Side-chain changes in a nanobody modelled against a Rhodococcus HXXEE domain-containing protein

The starting design was a nanobody of 116 residues, modelled against a largely helical surface of an HXXEE domain-containing protein from Rhodococcus. All structures and binding effects described here were computed, and none was measured.

Target sequence: MPAPSRVVAWGLFASWLVHDLEESATMPATSRVLASRLAESSSPVARALGERVVTTHRESAVAIALMGTLVATAAARGARTGGRDRFFQAVLAGLHGHVLTHLGASVALRGYSTGVVTAVTVVLPYSLWARRQLRTRGVLVEGNGPYAEGVAVLVPAVLGVHGAARLLRRR

Starting nanobody: QVQLVESGGGLVQPGGRLRLSCAASGFTFSPAIMQWYRQSPGTERELVAAIFLVAGITDYGDSVKGRFTISRDNAKTTVYLEMNSLKPEDTATYYCSAYAGIGEYWGRGTQVTVSS

Predicted starting complex, target first:
Amino acid sequence: MPAPSRVVAWGLFASWLVHDLEESATMPATSRVLASRLAESSSPVARALGERVVTTHRESAVAIALMGTLVATAAARGARTGGRDRFFQAVLAGLHGHVLTHLGASVALRGYSTGVVTAVTVVLPYSLWARRQLRTRGVLVEGNGPYAEGVAVLVPAVLGVHGAARLLRRR
Amino acid sequence: QVQLVESGGGLVQPGGRLRLSCAASGFTFSPAIMQWYRQSPGTERELVAAIFLVAGITDYGDSVKGRFTISRDNAKTTVYLEMNSLKPEDTATYYCSAYAGIGEYWGRGTQVTVSS
Repeated sequence: MPAPSRVVAWGLFASWLVHDLEESATMPATSRVLASRLAESSSPVARALGERVVTTHRESAVAIALMGTLVATAAARGARTGGRDRFFQAVLAGLHGHVLTHLGASVALRGYSTGVVTAVTVVLPYSLWARRQLRTRGVLVEGNGPYAEGVAVLVPAVLGVHGAARLLRRR
Repeated sequence: QVQLVESGGGLVQPGGRLRLSCAASGFTFSPAIMQWYRQSPGTERELVAAIFLVAGITDYGDSVKGRFTISRDNAKTTVYLEMNSLKPEDTATYYCSAYAGIGEYWGRGTQVTVSS
């Protein structure tokens, strides 16, 4: 019971925020590099995707604000339940597992991918530590379930908030 | 090479106060989770306090809440434990711990003895 539940729960929001601020600052430039590389592909599908991946600073800021409410809700539920809440554990697992996507993107780009610095230096140590704290308290949901739930929540959420941000932007 | 060097321990009377320091080097300090643990002979290590340096979020063990304060100085890459209203049951070796990257690191400890 006396585990440090404030750091476990609200560390989720803090680590996400710092990570998403890196993404917001770098995504417009990084998306243009990705678009350029996709434009050079021999695949027509890759070239078509390159025309759609460019992201603006305003779009990133709107997406961060919308995702922030989701992550803050997960953190608040985690704080209220001592980390037992299934939604909190799903978002934590999803954030933990998504570090691999940043590493994979950096390998594919042979360089910096948006958010990779804070994914490795902030999100990874926080999420490993937080899951360990949940395990020592006997409340961690083991296995792949939280990761599957994390993907099911976070991937549609990210796509939806970016879609909403694009619909709301001024032209 | 990661180093955590604790200092500030000593002998103090009940009701006294001490300030422990943990000077950290060899890793990126600002995103770490820093912790103070303590251990008396014959007992398991007990979490005393934790701080997530990214946002300064802190938490405390129930036995020290309200009496101890964890803080940091990012410029010096140092974490502090301010201990007030010390009791004989606070007597222990105090260890600084860091969770950074994929690693967990520990200092050598500093002794705090609270006795009449």

Residues are numbered sequentially along each chain, without an antibody numbering scheme. The binder's CDR2 lay along the target's N-terminal helix, with Asp59 beside Pro4 and Arg6, Ile57 against Val7 and Trp10, and Phe52 over Gly11, Ala14 and Ser15. CDR1 and CDR3 covered a second stretch of the target, from Thr121 to Arg132. There the target's Trp129 met the binder's Ile33, Gln35 and Tyr99, and its Arg132 formed a salt bridge with Glu104. Each candidate was built on the running best, initially this design, and compared with it.

Introduced into the binder, p.Tyr99His + p.Gly101Leu gave a predicted affinity that was roughly conserved. In CDR3, the smaller histidine ring kept the target's Trp129 but lost Leu128, while Leu101 only grazed Val120 and Pro125. The binder's Leu47 and Ala50 gained contact with the target's Ala3 and Pro4. Losses and gains may have cancelled, and the starting design was retained.

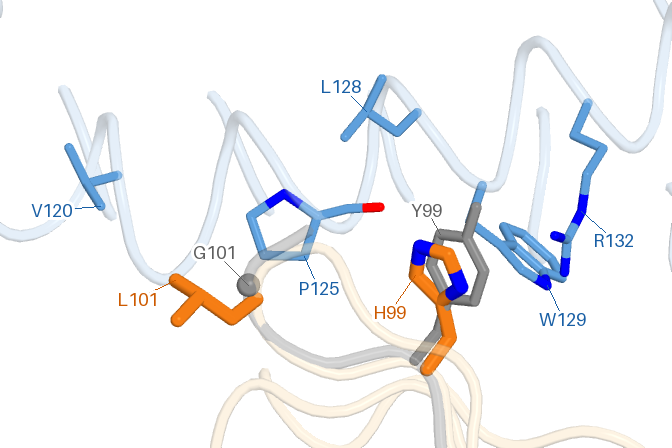
Changes p.Tyr99His + p.Gly101Leu near target Val120, Pro125, Leu128 and Trp129, with old side chains gray, new ones orange and target residues blue. Here and below, any dashes link polar atoms that lie close in one sampled model; the text goes by what most predictions agree on, which may be fewer bonds.

Computed affinity following p.Ala100Pro turned out lower. Both side chains at this CDR3 position only brushed the target's Pro125, and Leu47 and Ala50 made the same gains as before, so the contacts did not explain the decline. Proline may have constrained the loop unfavorably.

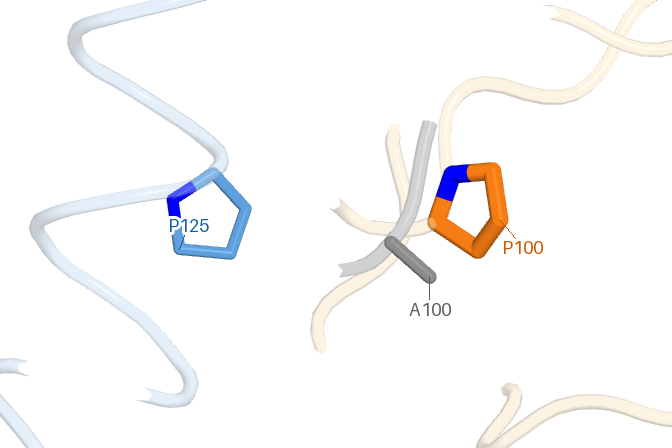
Change p.Ala100Pro beside target Pro125.

The p.Asp59Gly variant was predicted to bind the target better. In CDR2, aspartate had packed against the target's Pro4 and Arg6 and hydrogen-bonded to the backbone of Ser5 and Arg6, whereas glycine lay only lightly against Pro4 and Val7. The lost contacts offered no explanation for a gain, although burying a carboxylate carries a cost that can offset its hydrogen bonds. This became the running best.

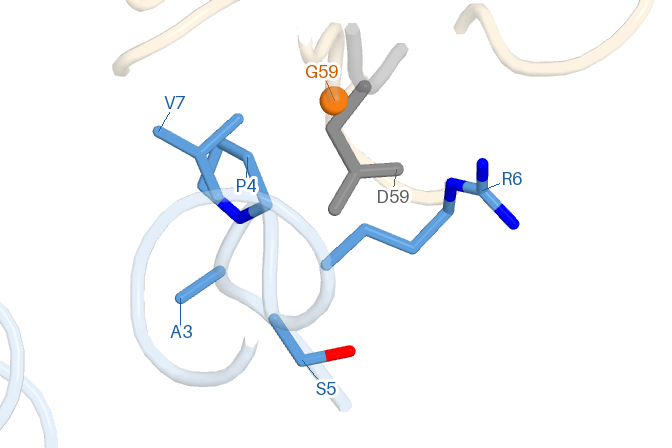
Change p.Asp59Gly near target Pro4, Ser5, Arg6 and Val7.

With p.Tyr99Leu, modelled affinity was severely compromised. In the running best, the binder's Tyr99 rested on the target's Leu128, Trp129 and Arg132, and also hydrogen-bonded to the arginine. Leucine kept only Trp129, suggesting that a branched aliphatic group could not substitute for a flat ring on this surface.

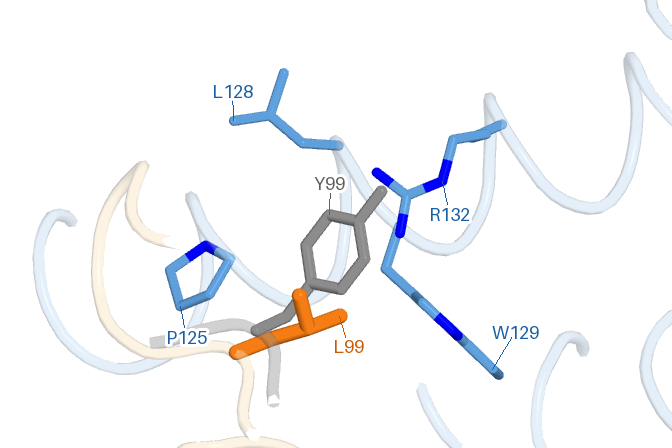
Change p.Tyr99Leu among target Leu128, Trp129 and Arg132.

Affinity after p.Tyr99Phe was predicted to be higher. Removing the hydroxyl sacrificed the hydrogen bond to the target's Arg132, but the ring still packed against Leu128, Trp129 and Arg132 and now reached Pro125. The aromatic face therefore seemed to matter more than the polar tip. Phe99 was carried forward alongside Gly59.

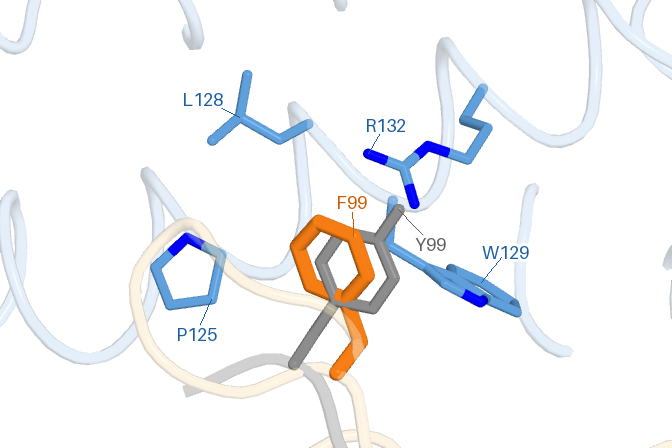
Change p.Tyr99Phe among target Pro125, Leu128, Trp129 and Arg132.

The p.Glu104Arg variant was expected to bind far worse. It replaced the CDR3 salt-bridge partner of the target's Arg132 with another positive charge, and no reliable complex emerged. Repulsion in place of attraction was a plausible cause.

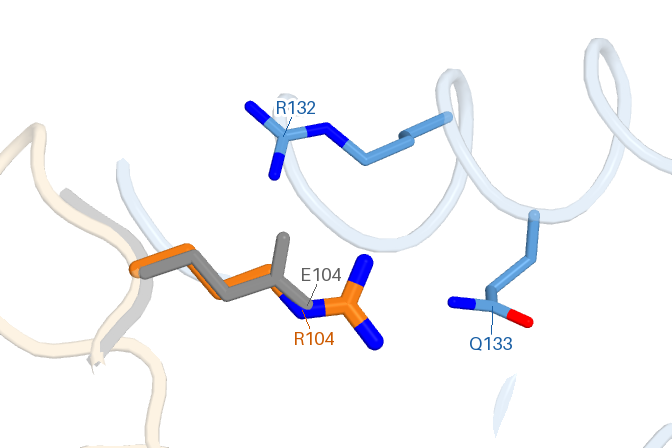
Change p.Glu104Arg, overlaid on the earlier pose, near target Arg132 and Gln133.

Introducing p.Ala50Trp sharply compromised the predicted affinity. The small CDR2 alanine had sat against the target's Pro4, and with tryptophan the binder could not be placed with confidence. The indole was probably too large for the space beside the N-terminal helix.

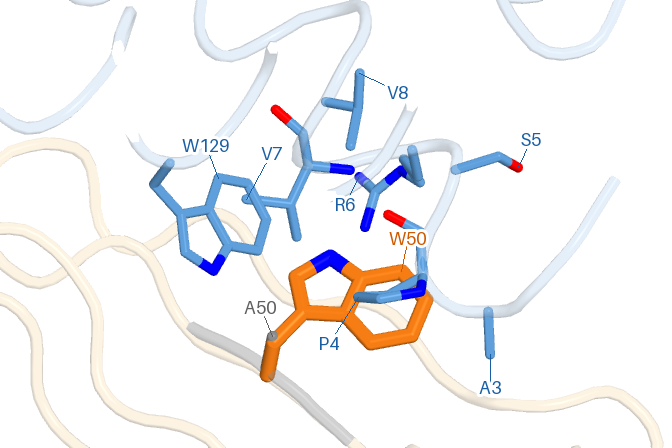
Change p.Ala50Trp, overlaid on the earlier pose, near target Pro4, Val7 and Trp129.

Computed affinity following p.Pro31Trp + p.Phe99Glu was much lower. In CDR1, Trp31 packed against the target's Thr121 and Val122, which proline had scarcely reached. Glu99 kept Trp129 and formed a salt bridge with Arg132, but gave up Pro125 and Leu128, and the binder's Glu104 lost its own bridge to that arginine. Trading an aromatic ring for a competing acid may have been costly, though the two changes were not tested separately.

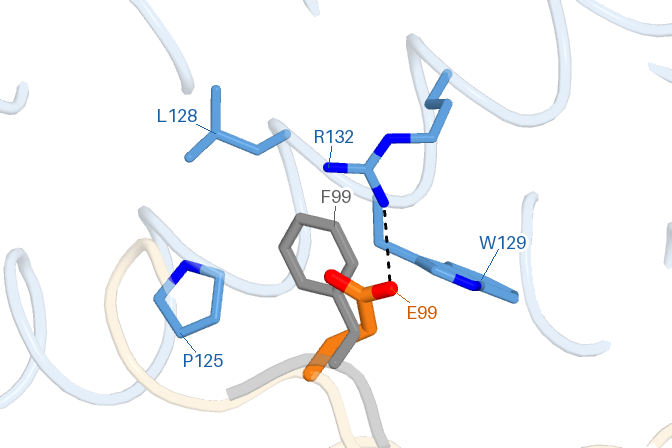
Change p.Phe99Glu among target Pro125, Leu128, Trp129 and Arg132.

The p.Ala50Ser variant was predicted to bind about as well as the running best. Serine exchanged alanine's packing on the target's Pro4 for glancing contact with Pro4, Val7 and Trp129. Its small size apparently made it tolerable, but it was not adopted.

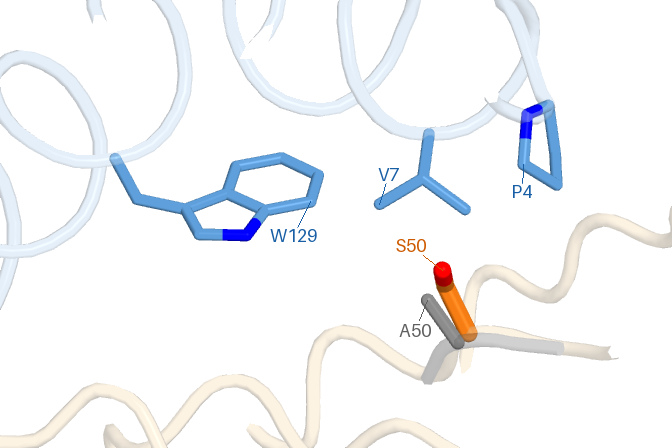
Change p.Ala50Ser near target Pro4, Val7 and Trp129.

Together, p.Gln35Trp + p.Phe99Leu left the modelled affinity greatly compromised. The binder's Gln35 had both packed against and hydrogen-bonded to the target's Trp129, which Phe99 also touched. With both replaced, no dependable pose was found. Leucine at 99 had already fared badly alone, so the effect of Trp35 remained unresolved.

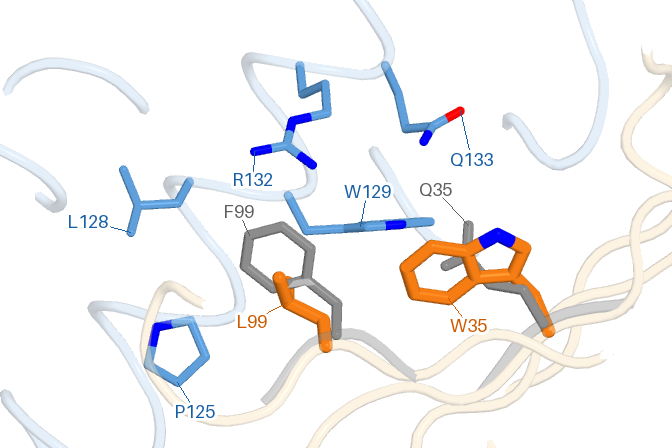
Changes p.Gln35Trp + p.Phe99Leu, overlaid on the earlier pose, around target Leu128, Trp129 and Arg132.

Predicted affinity following p.Ala50Pro + p.Phe52His turned out higher. Position 50 shifted its contact from the target's Pro4 to Val7 and Trp129, nonpolar partners suited to a compact proline ring. His52 kept Gly11 and relinquished Ala14 and Tyr126, while its packing on Ser15 became a hydrogen bond. In CDR1, Phe29, Ala32 and Ile33 gained the target's Thr121, Pro125 and Tyr126, respectively, although Gln35 stopped packing on Trp129. Neither change could be credited alone, and both entered the running best.

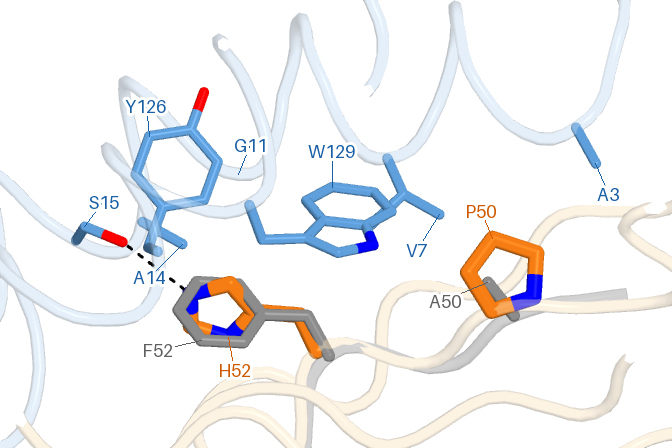
Changes p.Ala50Pro + p.Phe52His near target Val7, Gly11, Ser15 and Trp129.

The p.His52Leu variant bound about as well in the prediction. Leucine left the target's Gly11 and Ser15 and leaned on Tyr126, while the binder's Ile33, Val54 and Phe99 lost Tyr126, Val122 and Leu128, respectively. The hydrogen bond to Ser15 thus appeared dispensable, perhaps because nonpolar packing could compensate. His52 was kept.

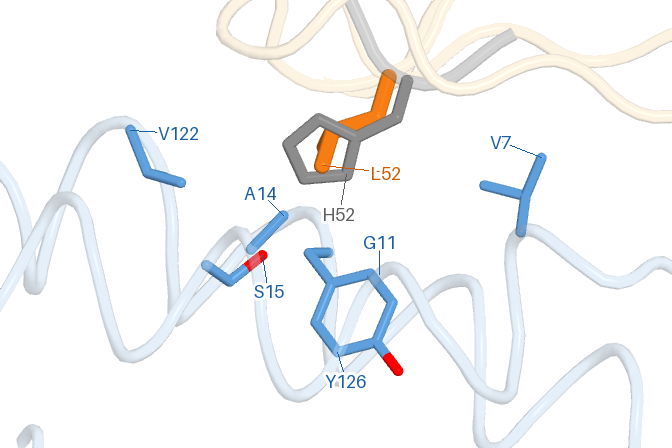
Change p.His52Leu near target Gly11, Ser15 and Tyr126.

Introduced together, p.Ile57Leu + p.Gly59Asp gave a computed affinity that was essentially conserved. Leu57 covered the target's Val7 and Trp10 as isoleucine had, and Asp59 recovered its original contacts with Pro4, Ser5 and Arg6. Glycine's earlier advantage may therefore have depended on its surroundings, or been balanced here by Leu57. The running best stood.

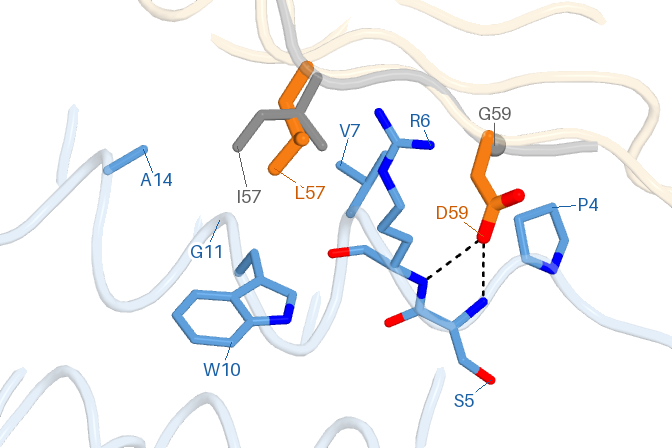
Changes p.Ile57Leu + p.Gly59Asp along target Pro4, Ser5, Arg6, Val7 and Trp10.

Modelled affinity after p.His52Gln was lower. The binder adopted a different pose, in which Gln52, instead of meeting Gly11 and Ser15, packed against the target's Val33 and Gly111 and hydrogen-bonded to the backbone of Leu109 and Tyr112. A flexible amide may have held the original site less well than histidine or leucine.

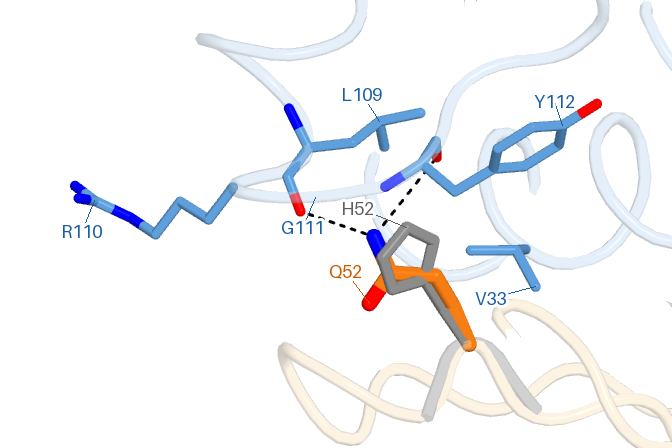
Change p.His52Gln, with the old binder overlaid on the new pose, near target Val33, Leu109, Gly111 and Tyr112.

The p.Ala32Glu variant was predicted to bind much worse. This CDR1 alanine had rested on the target's Pro125, and glutamate yielded no trustworthy complex. A longer, charged side chain was probably hard to accommodate against that nonpolar surface.

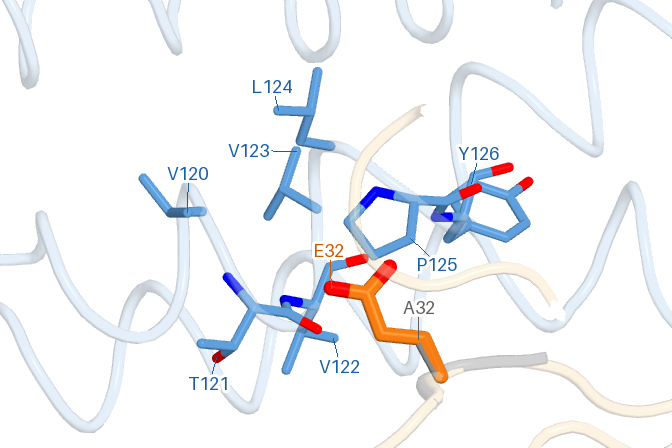
Change p.Ala32Glu, overlaid on the earlier pose, near target Val122, Pro125 and Tyr126.

With p.Glu104Gln, the expected affinity was heavily compromised. Glutamine preserved the approximate shape of glutamate but lacked the charge needed for a salt bridge with the target's Arg132, and the pose became uncertain. Taken with the arginine substitution, this pointed to the negative charge itself as important.

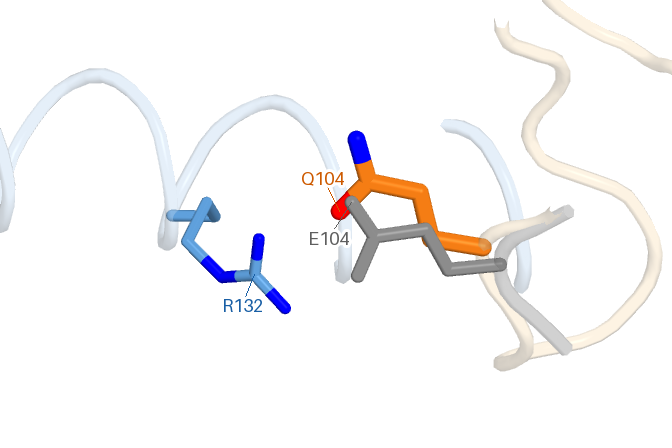
Change p.Glu104Gln, overlaid on the earlier pose, beside target Arg132.

Predicted affinity following p.Ala32Pro turned out far lower, with no credible placement of the binder. Unlike glutamate, proline brought no charge to the target's Pro125, but it added bulk and restricted the backbone. Both results suggested that this part of CDR1 had little room for anything beyond alanine.

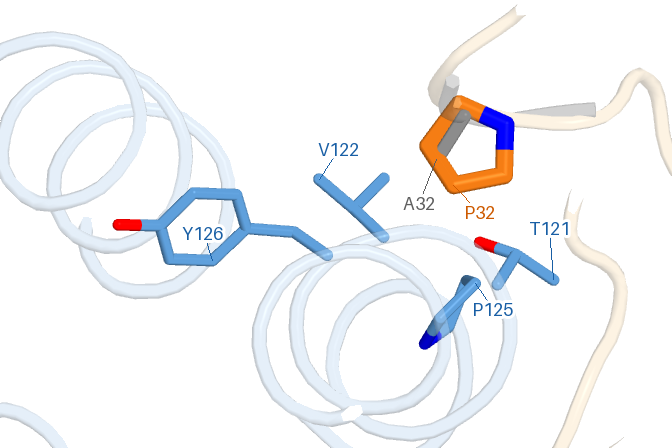
Change p.Ala32Pro, overlaid on the earlier pose, near target Thr121, Val122, Pro125 and Tyr126.

The best design overall carried p.Ala50Pro + p.Phe52His + p.Asp59Gly + p.Tyr99Phe. It was predicted to bind far better than the starting nanobody, through a confidently modelled interface.

Final nanobody: QVQLVESGGGLVQPGGRLRLSCAASGFTFSPAIMQWYRQSPGTERELVAPIHLVAGITGYGDSVKGRFTISRDNAKTTVYLEMNSLKPEDTATYYCSAFAGIGEYWGRGTQVTVSS

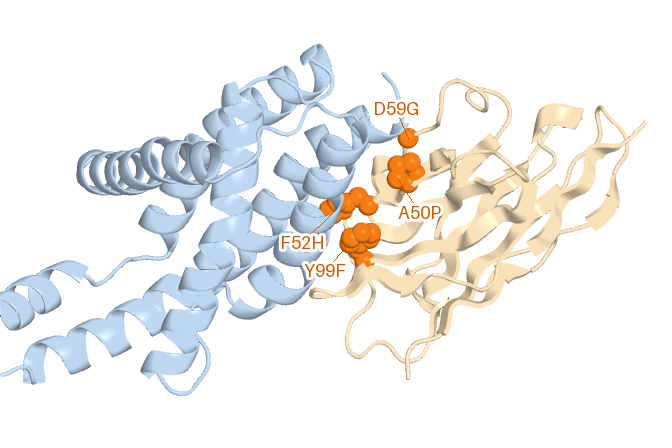
The whole final complex, with the target pale blue, the binder pale orange and side chains that differ from the start as orange spheres.

For this target, the predictions favored an aromatic ring at binder position 99, best of all phenylalanine, against the target's Pro125, Leu128 and Trp129, with a negative charge at 104 facing Arg132. They favored alanine at 32 against Pro125 and a compact residue at 50, where proline met Val7 and Trp129. Histidine or leucine served at 52. Glycine helped at 59, although aspartate was later tolerated alongside leucine at 57.

Around these positions, the binder's Ile33, Leu47, Val54 and Ile57 supplied nonpolar packing, while Gln35, Tyr37 and Thr58 hydrogen-bonded to the target's Trp129, Gln133 and Arg6, respectively, though none was varied alone. The predictions argued against losing the ring at 99 or the charge at 104, and against tryptophan at 50, glutamine at 52, glutamate or proline at 32, and proline at 100.